# Side-chain swaps in a minibinder against a putative Se/S carrier protein

The starting design was a 72-residue minibinder modelled against a putative Se/S carrier protein-like domain-containing protein from the Cyanobacteriota/Melainabacteria group.

Target sequence: MGESVLHKDNNTVQMRTILTFPTLHQVLAAEKALRNNEPTKTAARPTPTPPGLGSAICGMSLELLEKENLPKVLECLAKSSLNPAGVHEV

Starting binder sequence: SPNLANLTKKDKKFLRRIVRFIGLRKVLSMSRDELVSRVKKFLDKNGFDFSDDFAERLKDYVLEFAKLEAAQ

The predicted pose of the binder on its target:
Amino acid sequence: MGESVLHKDNNTVQMRTILTFPTLHQVLAAEKALRNNEPTKTAARPTPTPPGLGSAICGMSLELLEKENLPKVLECLAKSSLNPAGVHEV
Amino acid sequence: SPNLANLTKKDKKFLRRIVRFIGLRKVLSMSRDELVSRVKKFLDKNGFDFSDDFAERLKDYVLEFAKLEAAQ
């Protein structure tokens, strides 16, 4: 068994990728848009907005399950005119 | 726990409609599963396209909003 396999599980703290929005309605619309787009169908989930990400944003956000999906998520949201207010690594 | 600090007026109206649909005392007293079911019923009746995950998180929001309304 290769040592590299055992050390891949060093439990590196994974940064969370959080998309913030101004309103609940925009979160709803954004989550719907991602579900209806095959490349992003399972890419994000609603989550409480972490503290400290701004004062003009909704307390519900979307979290990416994998940060590697960020480009296609942003592309999908842009096509729907649902660009997030911010993109945060936390 | 949802962060309610930055609710817009539009979001407050939305949450208030849901609380009114269910009943404030019922929101505060029913089980989590029952509350999710009632939130989904509201969303269905009003033509929203939602995921189970969204409904689950919205239920947490509705509960916390109802607690704030009851405390005032």
């Amino acid at each position: 068994m290769g040592e590299s396999v055992l050390h891949k599980d060093n439990n590196t703290v994974q940064m969370r990728t959080i998309l913030t929005f101004p309103t609940l309605h925009q979160v709803l619309a954004a989550e719907k848009a991602l579900r209806n787009n095959e490349p992003t169908k399972t890419a994000a989930r609603p989550t409480p907005t972490p503290p400290g990400l701004g004062s003009a944003i909704c307390g519900m956000s979307l979290e990416l399950l994998e940060k590697e999906n960020l480009p296609k998520v942003l592309e999908c949201l842009a096509k729907s005119s649902l660009n997030p207010a911010g993109v945060h690594e936390v | 726990s949802p962060n309610l600090a930055n609710l817009t007026k539009k979001d407050k109206k939305f949450l208030r409609r849901i609380v009114r649909f269910i009943g404030l005392r019922k929101v505060l007293s029913m089980s989590r599963d029952e509350l999710v079911s009632r939130v989904k019923k509201f969303l269905d009746k009003n033509g929203f396209d939602f995921s189970d995950d969204f409904a689950e998180r919205l239920k947490d929001y509705v509960l916390e909003f109802a607690k704030l309304e009851a405390a005032q």

All structures and binding effects described here were inferred by computation, not observed in experiments.

The binder met the target through its first and fourth helices and two loops. In helix 1, Lys10, Asp11, Phe14 and Leu15 covered the target's Thr23, Leu24 and His25, while Asn6, in the preceding loop, reached target Gly54 and Ser55. The loop carrying Phe48, Asp49 and Ser51 ran along a target helix presenting Leu28, Glu31, Lys32 and Arg35. From helix 4, Phe54 lay in a hydrophobic patch formed by target Val27, Leu28, Pro46 and Met60, with binder Asp53, Arg57 and Tyr61 alongside.

Each step applied one or more swaps to the incumbent, the best design up to that point, and was judged against it.

## 1. N6S+D11N+S51D

N6S+D11N+S51D gave a far poorer predicted binder, which could not be placed reliably on the target. In the starting design, Asn6 had hydrogen-bonded to the backbone of target Gly54, Asp11 to the backbone of Leu24, and Ser51 to Glu31. An aspartate at position 51 would probably repel that glutamate, although any of the swaps could have contributed. The starting design remained the incumbent.

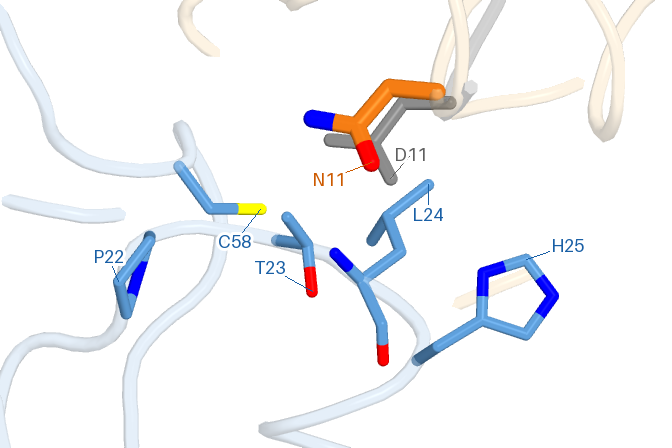
D11N is shown with the variant laid onto the earlier pose, the old side chain in gray, the new one in orange, and target Pro22, Thr23, Leu24, His25 and Cys58 in blue. Each close-up shows one of several predicted models, with close polar atoms joined by dashes; the text counts only contacts that most of the models share.

## 2. F48Y+D53R+E64A

With F48Y+D53R+E64A, the design became a better predicted binder, and all three swaps were carried forward. In the loop, Tyr48 rested against target Leu28 as phenylalanine had. In helix 4, Arg53 kept the contact with target Pro46 and extended to Arg45, despite their like charges, whereas position 64 had no consistent partner before or after.

Elsewhere, binder Asn6 gained a hydrogen bond to the backbone of target Ile57, Thr8 met Thr23, and Asp11 bonded to His25. The benefit may have come from a small adjustment across the interface and could not be assigned to one swap.

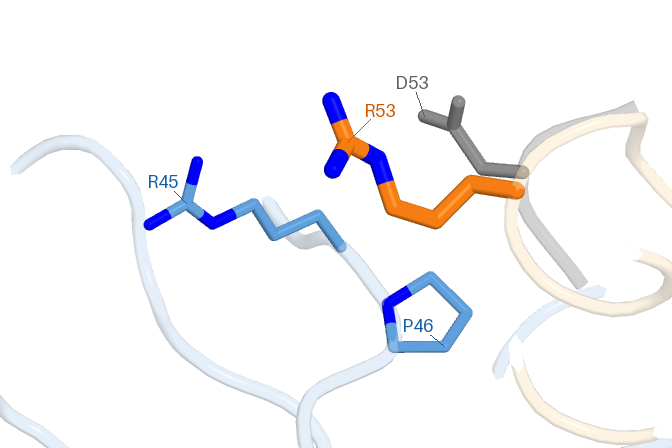
D53R is shown beside target Arg45 and Pro46.

## 3. K10E+F54Y+R57V

K10E+F54Y+R57V produced a better predicted binder, which became the incumbent. Tyr54 retained the phenylalanine's contacts with target Val27, Leu28, Pro46 and Met60 and added a hydrogen bond to the backbone of Leu24. Val57 touched target Pro46, Thr47, Pro48 and Met60, just as arginine had in the previous incumbent, suggesting that this surface needed no positive charge. In helix 1, Glu10 gave up the lysine's contact with target His25.

Binder Tyr48 now leaned on target His25 and hydrogen-bonded to it, and Phe14 reached Leu24, while the contacts that Asn6, Thr8 and Asp11 had gained in step 2 disappeared. A ring that both covers a hydrophobic patch and bonds to a backbone group is a plausible source of improvement, but F54Y was not tested alone.

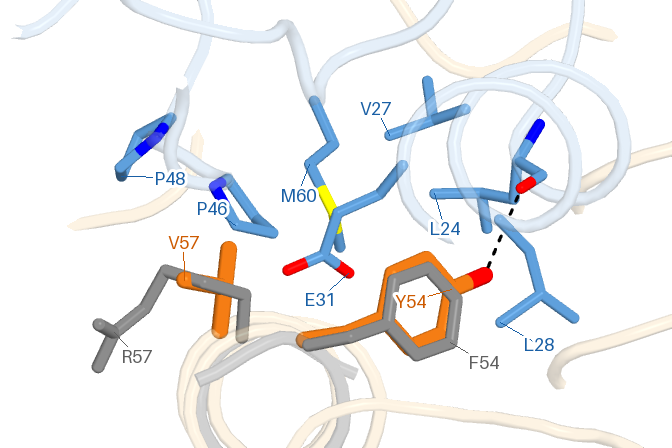
F54Y and R57V are shown with target Leu24, Val27, Leu28, Glu31, Pro46, Pro48 and Met60.

## 4. F50W

The single swap F50W made a poorer predicted binder and was discarded. Phe50, in the binder's loop, had only grazed target Leu28 and Arg35, and tryptophan did no more. The contacts did not explain the loss, though the larger ring may have fitted the loop less easily.

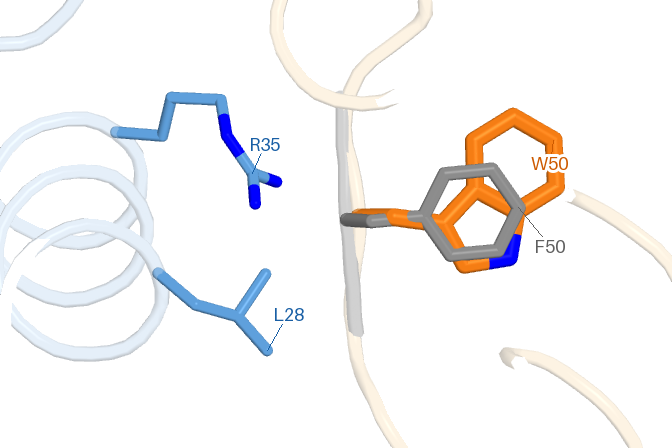
F50W is shown near target Leu28 and Arg35.

## 5. D49E

D49E left predicted binding about unchanged, and the incumbent kept Asp49. This loop residue had lain against target Lys32 and engaged Arg35 through both a salt bridge and a backbone hydrogen bond. Glutamate preserved only the Lys32 contact. The specific links to Arg35 therefore appeared dispensable, at least while a negative charge remained near these basic residues.

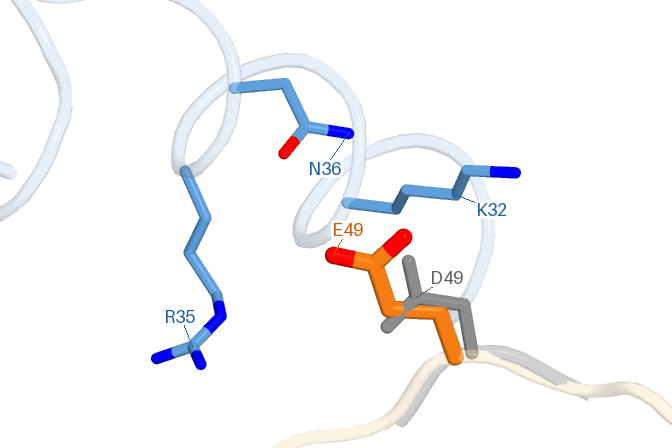
D49E is shown with target Lys32, Arg35 and Asn36.

## 6. S51G

A far poorer predicted binder resulted from S51G, so Ser51 stayed. The serine had hydrogen-bonded to target Glu31 and rested against Arg35, and with glycine no dependable binding arrangement emerged. Glycine removes the hydroxyl and frees the backbone, so the swap may have both cost a polar anchor and loosened the loop leading into helix 4.

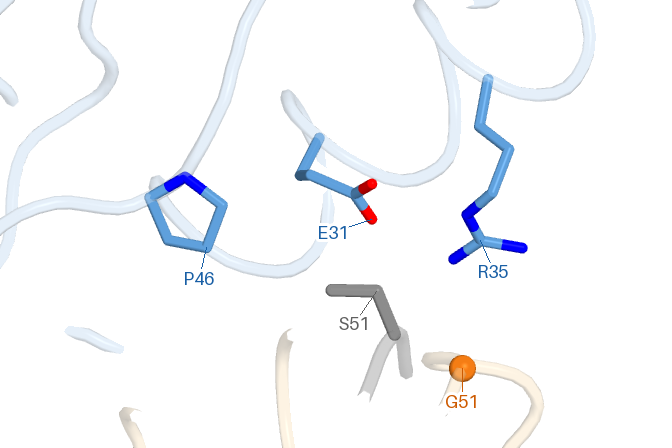
S51G is shown with target Glu31, Arg35 and Pro46.

## 7. D11E+R53K+L58Y

The D11E+R53K+L58Y variant was a far poorer predicted binder and was set aside, its position on the target uncertain. In the incumbent, Asp11 had fitted against target Thr23 and Leu24, Arg53 had hydrogen-bonded to the backbone of Pro46, and Leu58 had made only glancing contact with Leu24 and Met60. The swaps preserved charge, which pointed to geometry: the longer acid, the altered basic group or the bulkier ring in helix 4 could each have disturbed the fit.

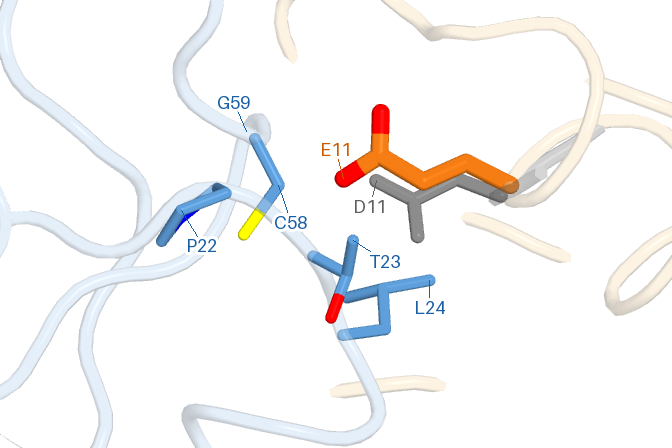
D11E is shown with the variant laid onto the earlier pose, among target Pro22, Thr23, Leu24, Cys58 and Gly59.

## 8. Y54I

Y54I yielded a far poorer predicted binder, and Tyr54 was retained. Isoleucine touched target Leu28, Glu31 and Pro46, but it lost Val27, Met60 and the hydrogen bond to the Leu24 backbone. Binder Phe14 and Tyr48 also lost hold of target His25, and new contacts with target Ile57, Thr23 and Leu28 did not compensate. Hydrophobicity alone seemed insufficient here, probably because a short, branched side chain could not span the patch as an aromatic ring did.

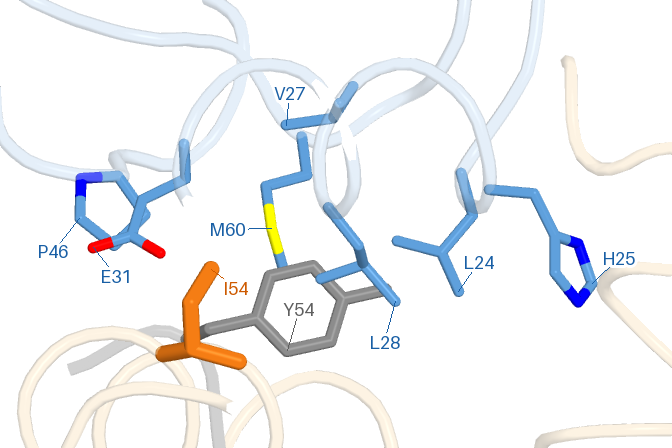
Y54I is shown among target Leu24, His25, Val27, Leu28, Glu31, Pro46 and Met60.

## 9. Y48M+D49Q+S51D

Y48M+D49Q+S51D turned the design into a far poorer predicted binder with no trustworthy placement, and the incumbent stood. The swaps removed the ring that had met target His25 and Leu28, the charge that had paired with Arg35, and the hydroxyl that had bonded to Glu31. S51D had also featured in step 1, consistent with repulsion from Glu31, but neither step isolated it.

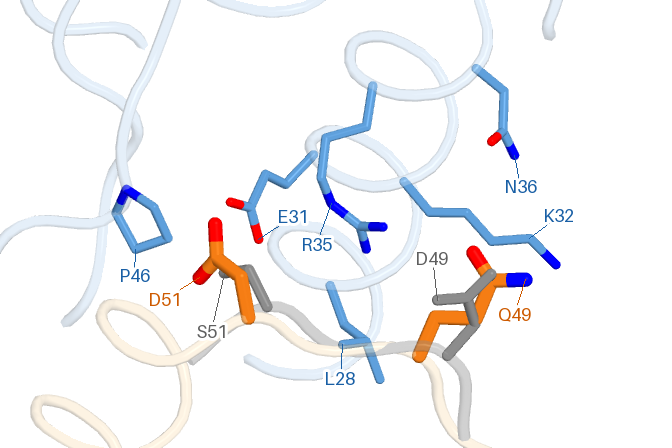
D49Q and S51D are shown with the variant laid onto the earlier pose, near target Leu28, Glu31, Lys32, Arg35, Asn36 and Pro46.

## 10. F14H

After F14H the design was a poorer predicted binder, so Phe14 was kept. Both side chains reached from helix 1 to target Leu24 and His25, and no lost partner accounted for the difference. The smaller, more polar histidine may simply have covered the leucine less favorably.

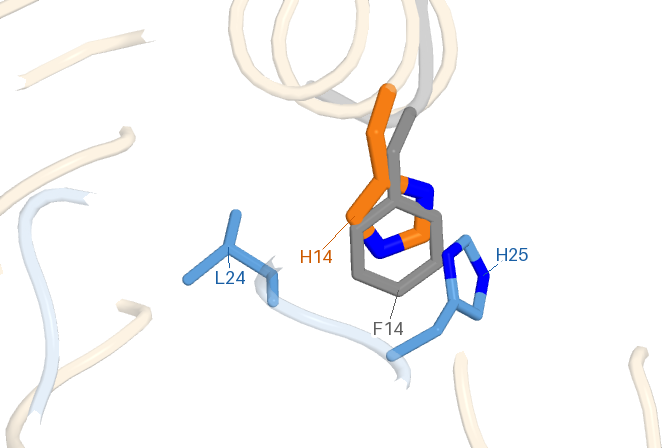
F14H is shown against target Leu24 and His25.

## 11. T8S

T8S gave a better predicted binder and was carried forward. In the loop before helix 1, threonine and serine alike only brushed target Pro22 and Thr23, so their own contacts left the gain unexplained. In the new incumbent, however, binder Glu10 touched target Thr23 and hydrogen-bonded to His25. Removing the threonine's methyl group may have let the start of the helix settle differently.

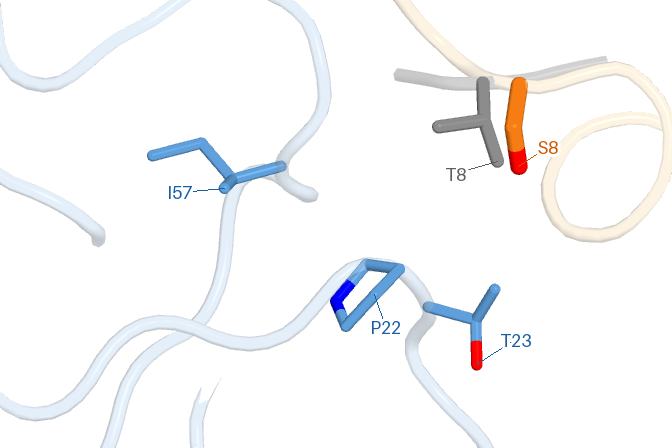
T8S is shown near target Pro22, Thr23 and Ile57.

## 12. E10A+D11W+V57F

The combination E10A+D11W+V57F was a far poorer predicted binder and was dropped, with no clear binding mode found. Alanine could not reproduce the hydrogen bond from Glu10 to target His25. Large rings replaced Asp11, which had bonded to the target's Leu24 backbone, and Val57, which had sat against Pro46, Thr47, Pro48 and Met60. Crowding was plausible at either site, but the effects could not be separated.

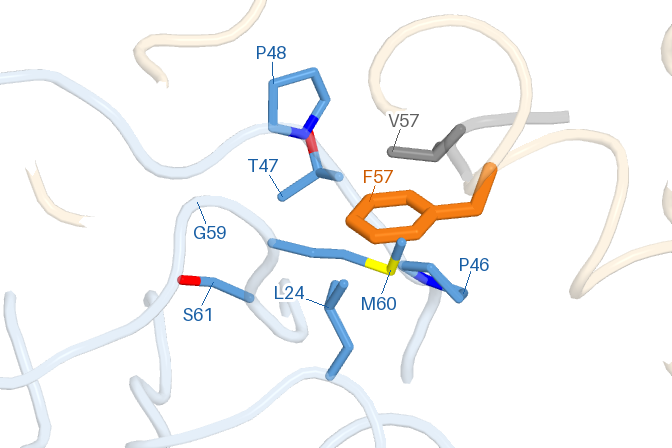
V57F is shown with the variant laid onto the earlier pose, beside target Leu24, Pro46, Thr47, Pro48, Gly59, Met60 and Ser61.

## 13. D49W+F50Y+Y54M

D49W+F50Y+Y54M led to a far poorer predicted binder that could not be positioned with confidence, leaving the incumbent unchanged. Trp49 removed the acid facing target Lys32 and Arg35, and Tyr50 altered a residue that had only skimmed Arg35. Met54 offered neither a ring for the hydrophobic patch nor a hydroxyl for the target's Leu24 backbone. Step 8 made this last swap a reasonable suspect, without clearing the others.

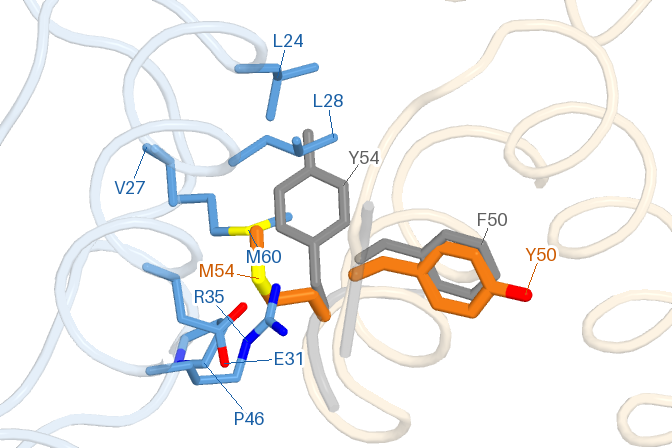
Y54M and F50Y are shown with the variant laid onto the earlier pose, among target Leu24, Val27, Leu28, Glu31, Arg35, Pro46 and Met60.

## 14. E10T+Y54L+V57R

With E10T+Y54L+V57R, the design was a far poorer predicted binder, and none of the swaps was kept. Leu54 behaved like the earlier isoleucine, meeting target Leu28, Glu31 and Pro46 while losing Val27, Met60 and the bond to Leu24. Thr10 touched target His25 without a hydrogen bond and left Thr23, and Arg57 lacked the valine's contact with Thr47.

Elsewhere, binder Phe14 shifted from target Leu24 to Leu28, Asn6 left Ser55, and Tyr48 lost its bond to His25, although Asp11 gained one to that residue's backbone. The repeated pattern at position 54 supported a need for an aromatic ring, though the other swaps may have added to the loss.

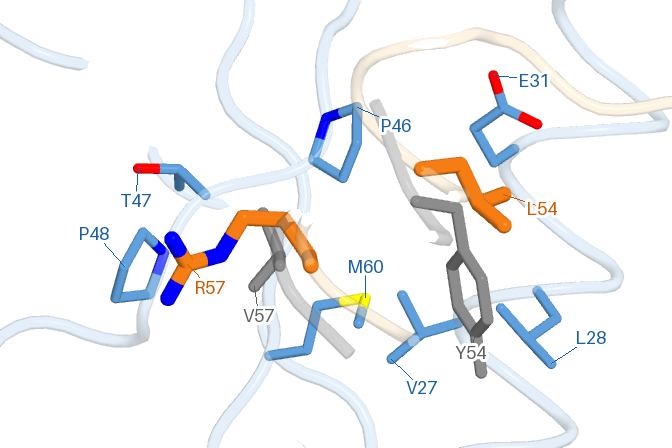
Y54L and V57R are shown with target Val27, Leu28, Glu31, Pro46, Thr47, Pro48 and Met60.

## 15. E10I

E10I made the design a poorer predicted binder, and Glu10 stayed. Glutamate had contacted target Thr23 and hydrogen-bonded to His25, whereas isoleucine scarcely reached His25. This isolated swap suggested that the site rewarded a polar side chain long enough to bond to the histidine.

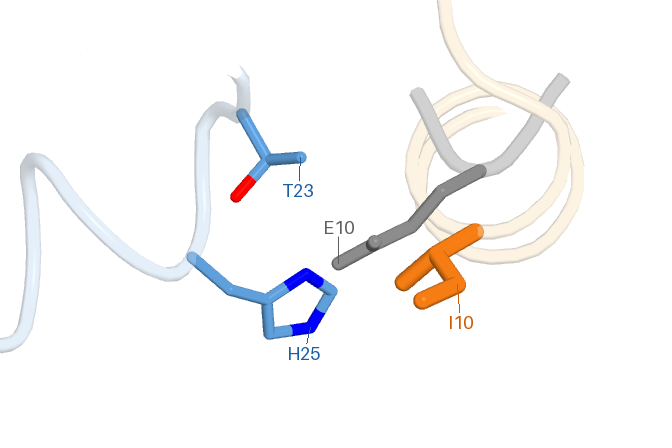
E10I is shown beside target Thr23 and His25.

## 16. D49P+Y54N+L58I

From D49P+Y54N+L58I came a far poorer predicted binder, which lacked a credible bound structure and was not adopted. Proline removed the salt bridge to target Arg35 and would have constrained the loop. Asparagine was probably too short and polar for the patch that Tyr54 had covered, and Ile58 put a β-branched residue into helix 4 at the fringe of the interface. Their separate contributions remained unknown.

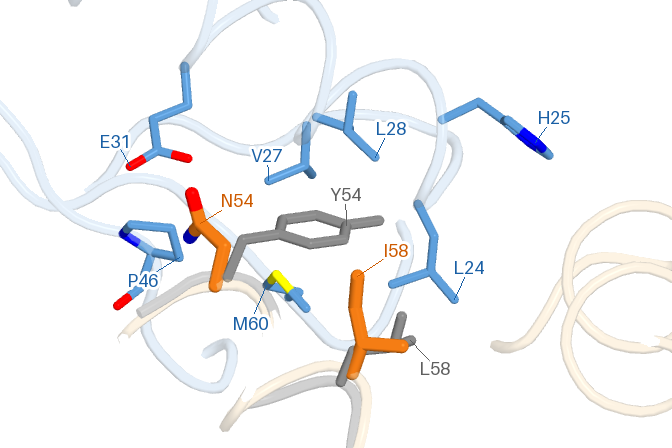
Y54N and L58I are shown with the variant laid onto the earlier pose, among target Leu24, His25, Val27, Leu28, Glu31, Pro46 and Met60.

## The final design and what the target favored

The best design was the incumbent from step 11, carrying T8S+K10E+F48Y+D53R+F54Y+R57V+E64A. It was a far better predicted binder than the start, and its interface was modelled with confidence.

Final binder sequence: SPNLANLSKEDKKFLRRIVRFIGLRKVLSMSRDELVSRVKKFLDKNGYDFSDRYAEVLKDYVLAFAKLEAAQ

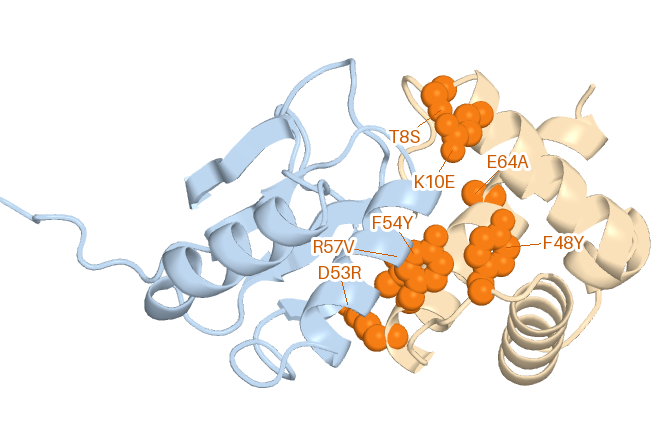
The final complex is shown with the target in pale blue, the binder in pale orange and the side chains that differ from the start as orange spheres.

The predictions favored an aromatic residue at binder position 54, spanning target Val27, Leu28, Pro46 and Met60, with tyrosine also bonding to the Leu24 backbone. They likewise favored serine at 51, facing target Glu31. Around target Thr23, Leu24 and His25, the preferred binder residues were glutamate at 10 and phenylalanine at 14, with serine at 8 nearby. Asp11 belonged to every incumbent, although it was only ever replaced in combination.

Binder Tyr48 against target His25 and Leu28, and Arg53 and a compact Val57 around target Pro46, all suited the modelled interface, but each arrived with other swaps. Position 49 accepted either acid beside target Lys32. Binder Leu15 and Tyr61 made contacts at both start and finish but were never varied.

The predictions argued most clearly against giving up the ring at 54 or the serine at 51, and less strongly against isoleucine at 10, histidine at 14 and tryptophan at 50. Bulky rings at 11, 57 and 58 appeared only in far poorer combinations, which made them grounds for caution rather than established causes.